The surface covered by this nanobody was mostly helical, with a hydrophobic patch bordered by charged side chains. It belonged to a hemerythrin-like domain-containing protein from Penicillium. All structures and binding effects here came from prediction, and none was measured.

The target: MVHISEAIKSDHEKMQSYYNAIVSSKDADEQTRIQKEFIWELTRYTVSEELVVHPVMEEFLPDGMAIADKDRHEHFTIKKRLDAFQSLHSSDPRFLPTIKRLMDDLAKSFHDVETIDLPKLENHITSDESEQLAYSLQRAKVFVPSNSHPSVPTKPLYETVAELITAPFENLQGLLPTWSEDEPDPKPPE

The starting nanobody: QVQLVESGGSLVQPGGSLRLSCAASGRIIVVQAVGWFRQAPGKEREFVAAINWFTDITNYADSAKGRFTLSRDNTKNTVYLQMNSLKPDDTAVYYCAAQRVFGLSRSPSDYAYWGQGTQVTVSS

Modelled complex:
Amino acid sequence: MVHISEAIKSDHEKMQSYYNAIVSSKDADEQTRIQKEFIWELTRYTVSEELVVHPVMEEFLPDGMAIADKDRHEHFTIKKRLDAFQSLHSSDPRFLPTIKRLMDDLAKSFHDVETIDLPKLENHITSDESEQLAYSLQRAKVFVPSNSHPSVPTKPLYETVAELITAPFENLQGLLPTWSEDEPDPKPPE
Amino acid sequence: QVQLVESGGSLVQPGGSLRLSCAASGRIIVVQAVGWFRQAPGKEREFVAAINWFTDITNYADSAKGRFTLSRDNTKNTVYLQMNSLKPDDTAVYYCAAQRVFGLSRSPSDYAYWGQGTQVTVSS
Repeated sequence: MVHISEAIKSDHEKMQSYYNAIVSSKDADEQTRIQKEFIWELTRYTVSEELVVHPVMEEFLPDGMAIADKDRHEHFTIKKRLDAFQSLHSSDPRFLPTIKRLMDDLAKSFHDVETIDLPKLENHITSDESEQLAYSLQRAKVFVPSNSHPSVPTKPLYETVAELITAPFENLQGLLPTWSEDEPDPKPPE
Repeated sequence: QVQLVESGGSLVQPGGSLRLSCAASGRIIVVQAVGWFRQAPGKEREFVAAINWFTDITNYADSAKGRFTLSRDNTKNTVYLQMNSLKPDDTAVYYCAAQRVFGLSRSPSDYAYWGQGTQVTVSS
């Protein structure tokens, strides 16, 4: 099992890869497919980080409140750009400029998380605790969004993505799934 | 290591109320959620309710909805189960348990740490 830093860096690399694929594509249908994947994965990353990682940082790191305040500010800007981006068709002249500005904001956040926040967190937890946090992050992603059918290939749910991204954190409390009886949970690390 | 200690179990009349406490100690950074389970004589251990350790997000069994309320006191590392309108069918040993992994699972096998249990008896 990987550590929390490795799991989050992998998520950051995935977002960068989707972005690169969108901006290099010359096929509007391909751009639309990758747009939906990007929005879906960014939403899963953002929600899972806010549910699993941020509370631990805030409670246990010496400067945890400052980290949380900065992250809330950055997330507000990201949510606004994501809302604008998801409404654009790939043929719209605003499509590429909008994702470029979104990715500029994300890249700043990713850099700070990777070089400042994650090293501080890893220094306050054991290797086993880091692996458990990474596993919790992956579990949280399974629960977002809770209404997806796992056996049916579906397009990303980008309309629900915008609603999840713009919801206050308190409203996310009702989205924690009770479906462990209805959906298989991933096995915990051994 | 995490240690969980339940308290508050007693004998009450039908319609009465009790508040159970689950105090956590040790390496609590690993705790992601606390759940309450109960076991009546001759029955399987069954899920009652669970609460996320860091937020007030909860999951209640159907038998608990509307009657039982979970809450947290971060300063005491304690979770409370307020049980109202108690019925004879609520008679059981009540256990608190902690989950190391994100979720509010209804399955006992997802909980890594368990308390010793506290007896609740509802008798007319």

Numbering ran sequentially along each chain, without an antibody scheme. At the outset, the binder's CDR1 lay against target V56, F60 and E129, and its CDR2 stretched from target P55 to L176. In CDR3, binder R100 paired with target D128, while F102 sat among target L51, V52, A140 and F143. Each design was built on the best so far, the incumbent, and compared with it.

## Design 1

The first swap was G to D at position 103, in CDR3, and the predicted effect was strongly negative. The glycine had only grazed target R139 and F143. An acid beside an arginine looked reasonable, but the model could not place this binder reliably, leaving the loss unexplained.

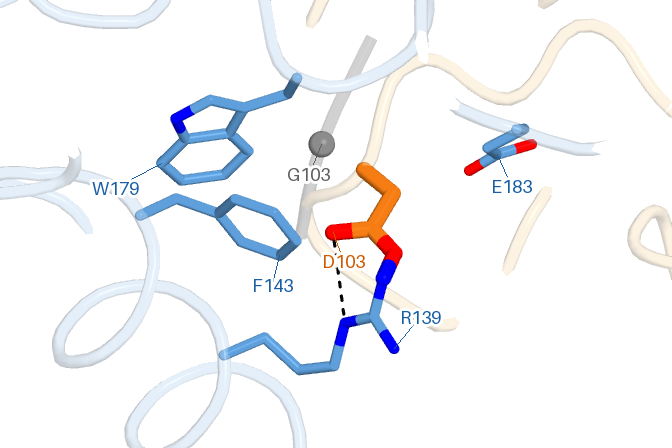
G to D at position 103 near target R139 and F143, with the old side chain gray, the new one orange and target residues blue. In every panel, a dashed line is a polar contact in that particular model; the text counts only contacts that most of the models share.

## Design 2

The same G to D at position 103 came with R to L at position 100, and predicted affinity was essentially unchanged. Leucine gave up the salt bridge to target D128 but stayed against Q132. The pose shifted, and binder D103 formed a salt bridge with target R139. The aspartate's effect thus depended on its company. The starting nanobody remained the incumbent.

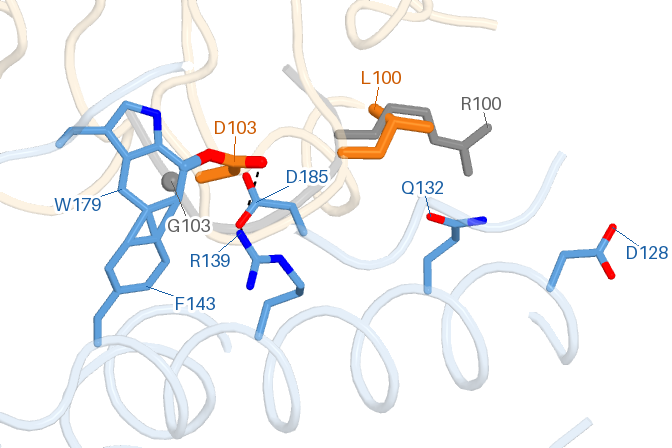
R to L at position 100 and G to D at position 103, with target D128, Q132 and R139.

## Design 3

Three swaps, I to A at position 29, N to T at 52 and R to E at 100, brought a large predicted loss. No dependable pose emerged. Alanine shortened a CDR1 side chain that had rested on target V56 and F60, and glutamate could have repelled target D128. Binder N52 had made no lasting contact. No single swap could be blamed.

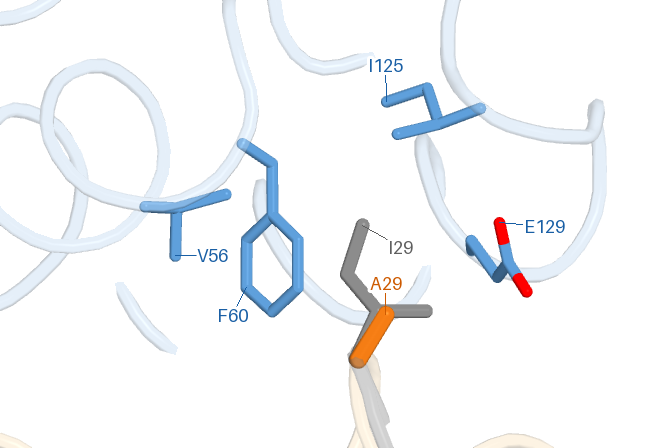
I to A at position 29, overlaid on the earlier pose, with target V56 and F60.

## Design 4

Next came N to F at position 52 and F to Y at 54, both in CDR2, with G to D at 103. The modelled interaction got stronger. In a shifted pose, binder F52 reached target F143, an aromatic contact the asparagine had lacked. Binder Y54 kept target P55 and V56 but let go of E59 and F60, and D103 paired with target R139. Binder I57 and T58 also engaged target F169.

Since the aspartate alone had fared badly, the CDR2 swaps apparently made the difference, though their shares were unknown. All three were carried forward.

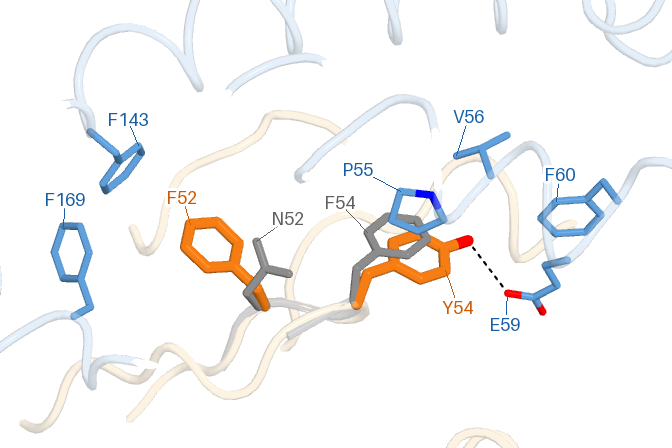
N to F at position 52 and F to Y at 54, with the old binder overlaid on the new pose near target P55, V56 and F143.

## Design 5

R to Q at position 100 with F to V at 102 was predicted to weaken binding sharply. The placement became uncertain. Glutamine lacked the charge to pair with target D128, and valine was probably too small to span target L51, V52, A140 and F143 as the ring had. Either could have contributed.

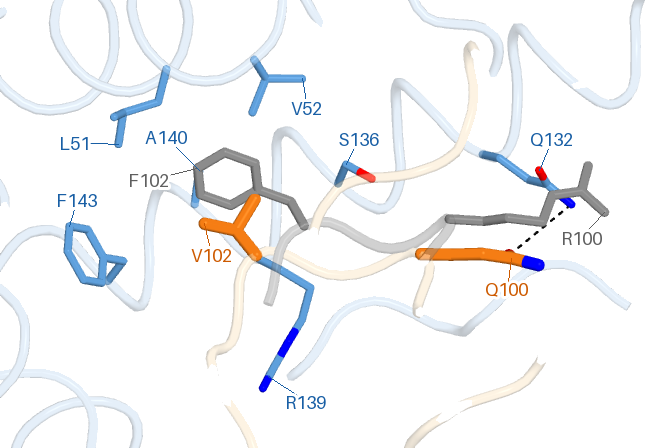
R to Q at position 100 and F to V at 102, with target L51, V52, Q132 and F143.

## Design 6

With Q to I at position 32, in CDR1, predicted affinity decreased steeply. The glutamine had merely brushed target L133 and S136, yet without it the model found no convincing pose. Perhaps a branched, nonpolar side chain fitted poorly beside the serine or disturbed the loop; such light contacts could not settle it.

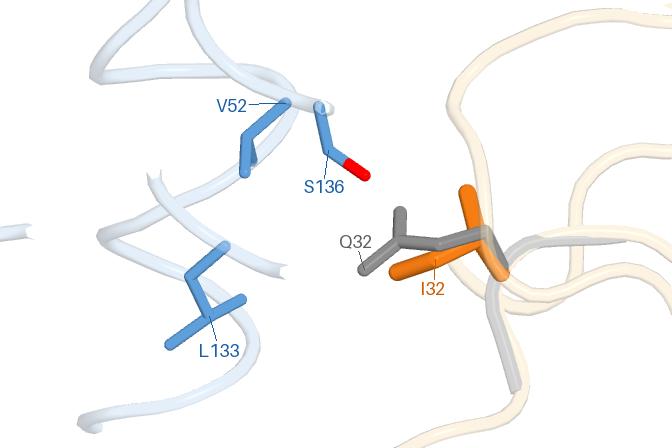
Q to I at position 32, overlaid on the earlier pose, with target L133 and S136.

## Design 7

I to K at position 28, in CDR1, and S to N at 107, in CDR3, gave a predicted gain. Lysine, like isoleucine, only skimmed target E59 and F60, and neither residue at 107 held a contact. Elsewhere, binder V30 met target Q132 and binder Q32 settled against target S136. A positive charge near E59 may have helped, but the direct contacts explained little. Both swaps entered the incumbent.

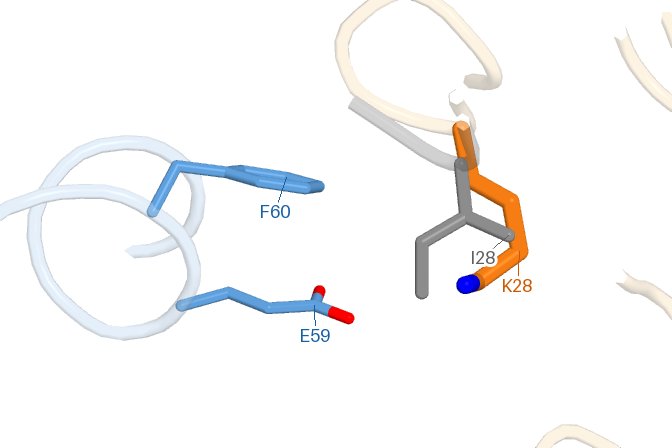
I to K at position 28, with target E59 and F60.

## Design 8

For R to Y at position 27 with Y to F at 54, the predicted effect was heavily negative. No trustworthy pose remained. In the incumbent, CDR1's R27 had formed a salt bridge with target E129 and a hydrogen bond to the backbone of H124, while binder Y54 now hydrogen-bonded to target E59. The swaps removed both the charge and the hydroxyl, so their costs could not be separated.

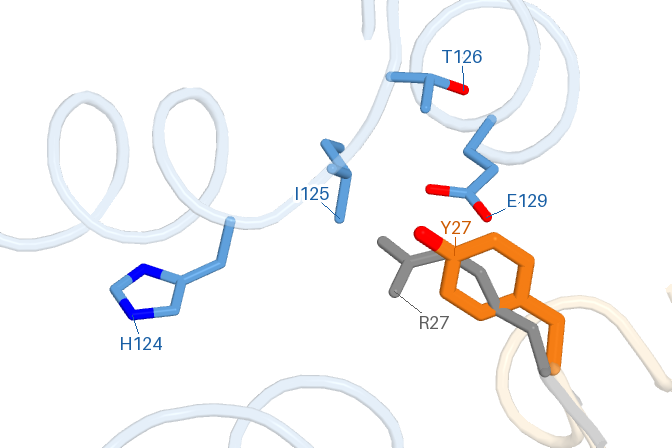
R to Y at position 27, overlaid on the earlier pose, with target H124 and E129.

## Design 9

K to Y at position 28, Y to L at 54 and R to L at 100 made the modelled interaction much weaker. The binder could not be placed with confidence. Together the swaps stripped away a positive charge and a hydroxyl near target E59, along with the partner of target D128. Losing so much complementarity to the acids was a plausible cause.

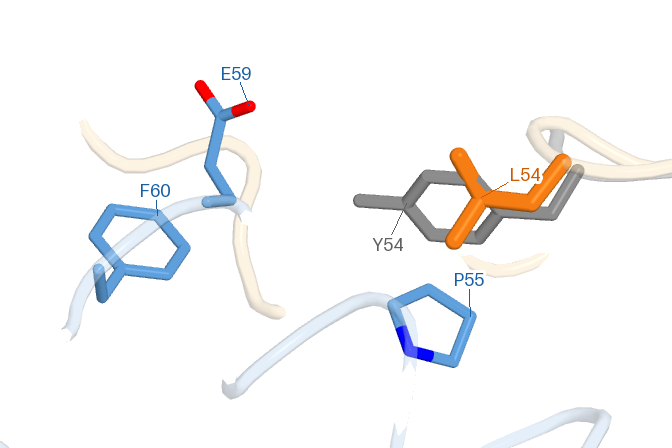
Y to L at position 54, with target P55, E59 and F60.

## Design 10

Predicted affinity decreased with D to S at position 103. Serine still hydrogen-bonded to target R139, but the salt bridge was gone. The pose shifted, and binder I57, N59 and L104 all left target F169. In this background the charge seemed to help hold the wider interface, even though aspartate had hurt the starting nanobody's prediction.

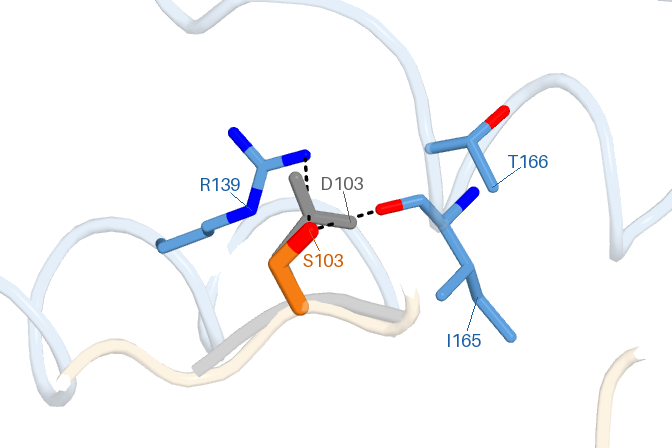
D to S at position 103, with the old binder overlaid on the new pose near target R139.

## Design 11

T to I at position 55, in CDR2, with R to L at 100 produced a predicted loss. Isoleucine nestled against target L51 and F169, where threonine had hardly reached L51. Leucine kept a backbone hydrogen bond to target S136 but lost D128 and Q132. The added hydrophobic contact may not have repaid that, although leucine had been tolerated in design 2.

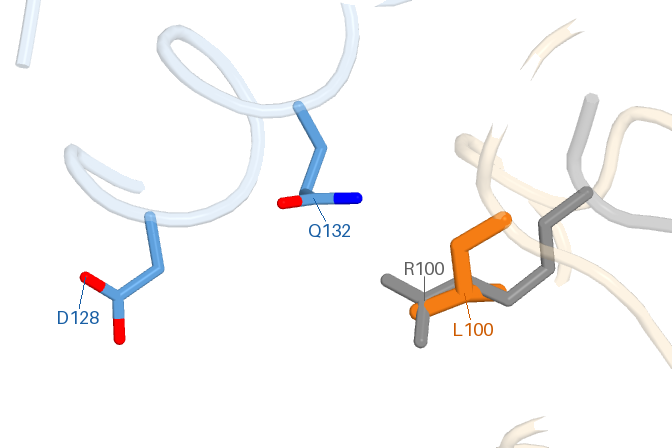
R to L at position 100, with target D128 and Q132.

## Design 12

T to G at position 58, in CDR2, left predicted affinity about level. Threonine had only skirted target F169 and E170. Glycine made a backbone-to-backbone hydrogen bond with target F169, and binder I57 picked up target L172. These new contacts brought no clear advantage, and the incumbent stood.

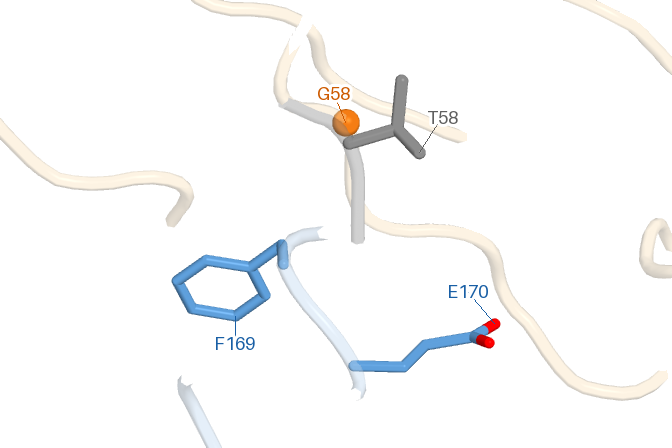
T to G at position 58, with target F169 and E170.

## Design 13

A large predicted loss followed R to H at position 100 with L to Y at 104, both in CDR3. Shorter and mostly neutral, histidine kept target Q132 but lost the bonds to D128 and S136. The bulkier tyrosine found no stable partner, whereas leucine had leaned on target F169. As the pose shifted, binder I57 left F169 too.

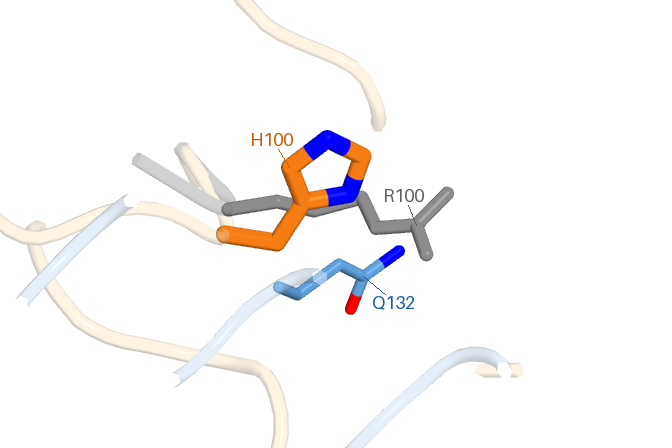
R to H at position 100, with the old binder overlaid on the new pose near target Q132.

## Design 14

F to R at position 102 was predicted to weaken binding severely. No credible pose was found. This lone swap put a charge where the ring had sat among target L51, V52, A140 and F143, with target R139 nearby. Taken with the valine in design 5, it suggested a site needing both bulk and nonpolar character.

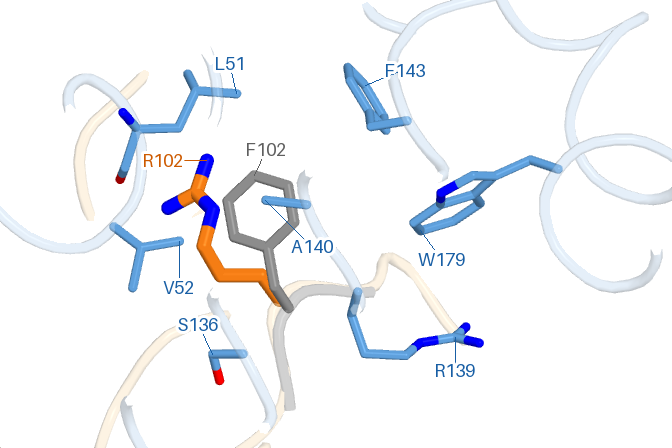
F to R at position 102, overlaid on the earlier pose, with target L51, V52, R139 and F143.

## Design 15

With W to R at position 53, in CDR2, predicted affinity increased. Tryptophan had scarcely met target E59, while arginine formed a salt bridge with it. The pose shifted, bringing binder K28 against target E59 and F60, with a hydrogen bond to the E59 backbone. Binder R27 released target H124 and E129, so that anchor appeared dispensable in the new pose. The swap was kept.

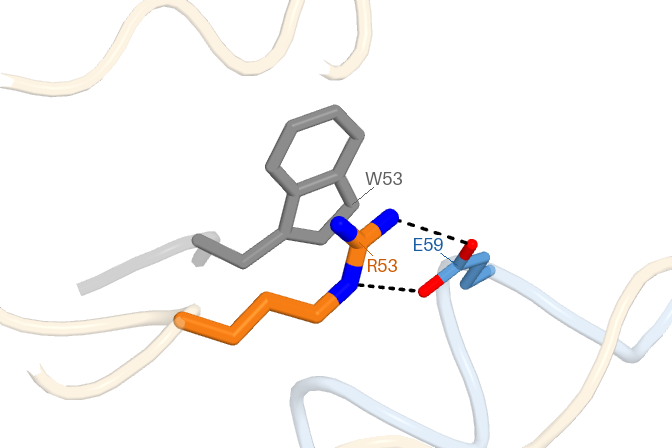
W to R at position 53, with target E59.

## What the target wanted

Design 15 was the best overall, with a confidently modelled interface and a large predicted gain over the start. It carried K28, F52, R53, Y54, D103 and N107.

Its sequence: QVQLVESGGSLVQPGGSLRLSCAASGRKIVVQAVGWFRQAPGKEREFVAAIFRYTDITNYADSAKGRFTLSRDNTKNTVYLQMNSLKPDDTAVYYCAAQRVFDLSRNPSDYAYWGQGTQVTVSS

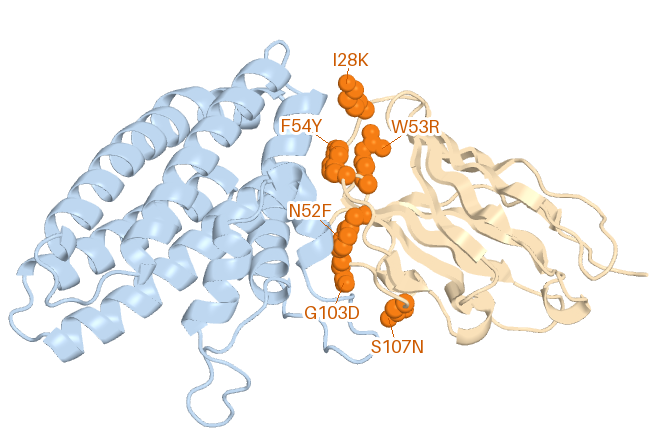
The final complex, with the target pale blue, the binder pale orange and side chains differing from the start as orange spheres.

The predictions favored a large hydrophobic ring at binder position 102, against target L51, V52, A140 and F143. Beside it, binder F52, N59 and L104 gathered on target W179 in the final pose.

Around that core, they favored matched charges and polar groups. Target E59 took an arginine at binder position 53, a tyrosine hydroxyl at 54 and a nearby lysine at 28. Binder R100 paired with target D128, and binder R106 with target E181. Aspartate at 103 suited target R139, but only in a supporting background.

The predictions argued against arginine at 102, isoleucine at 32 and serine in place of the established D103. Replacing R100 never brought a predicted gain, and shrinking F102 accompanied a large predicted loss, though those swaps always came with others.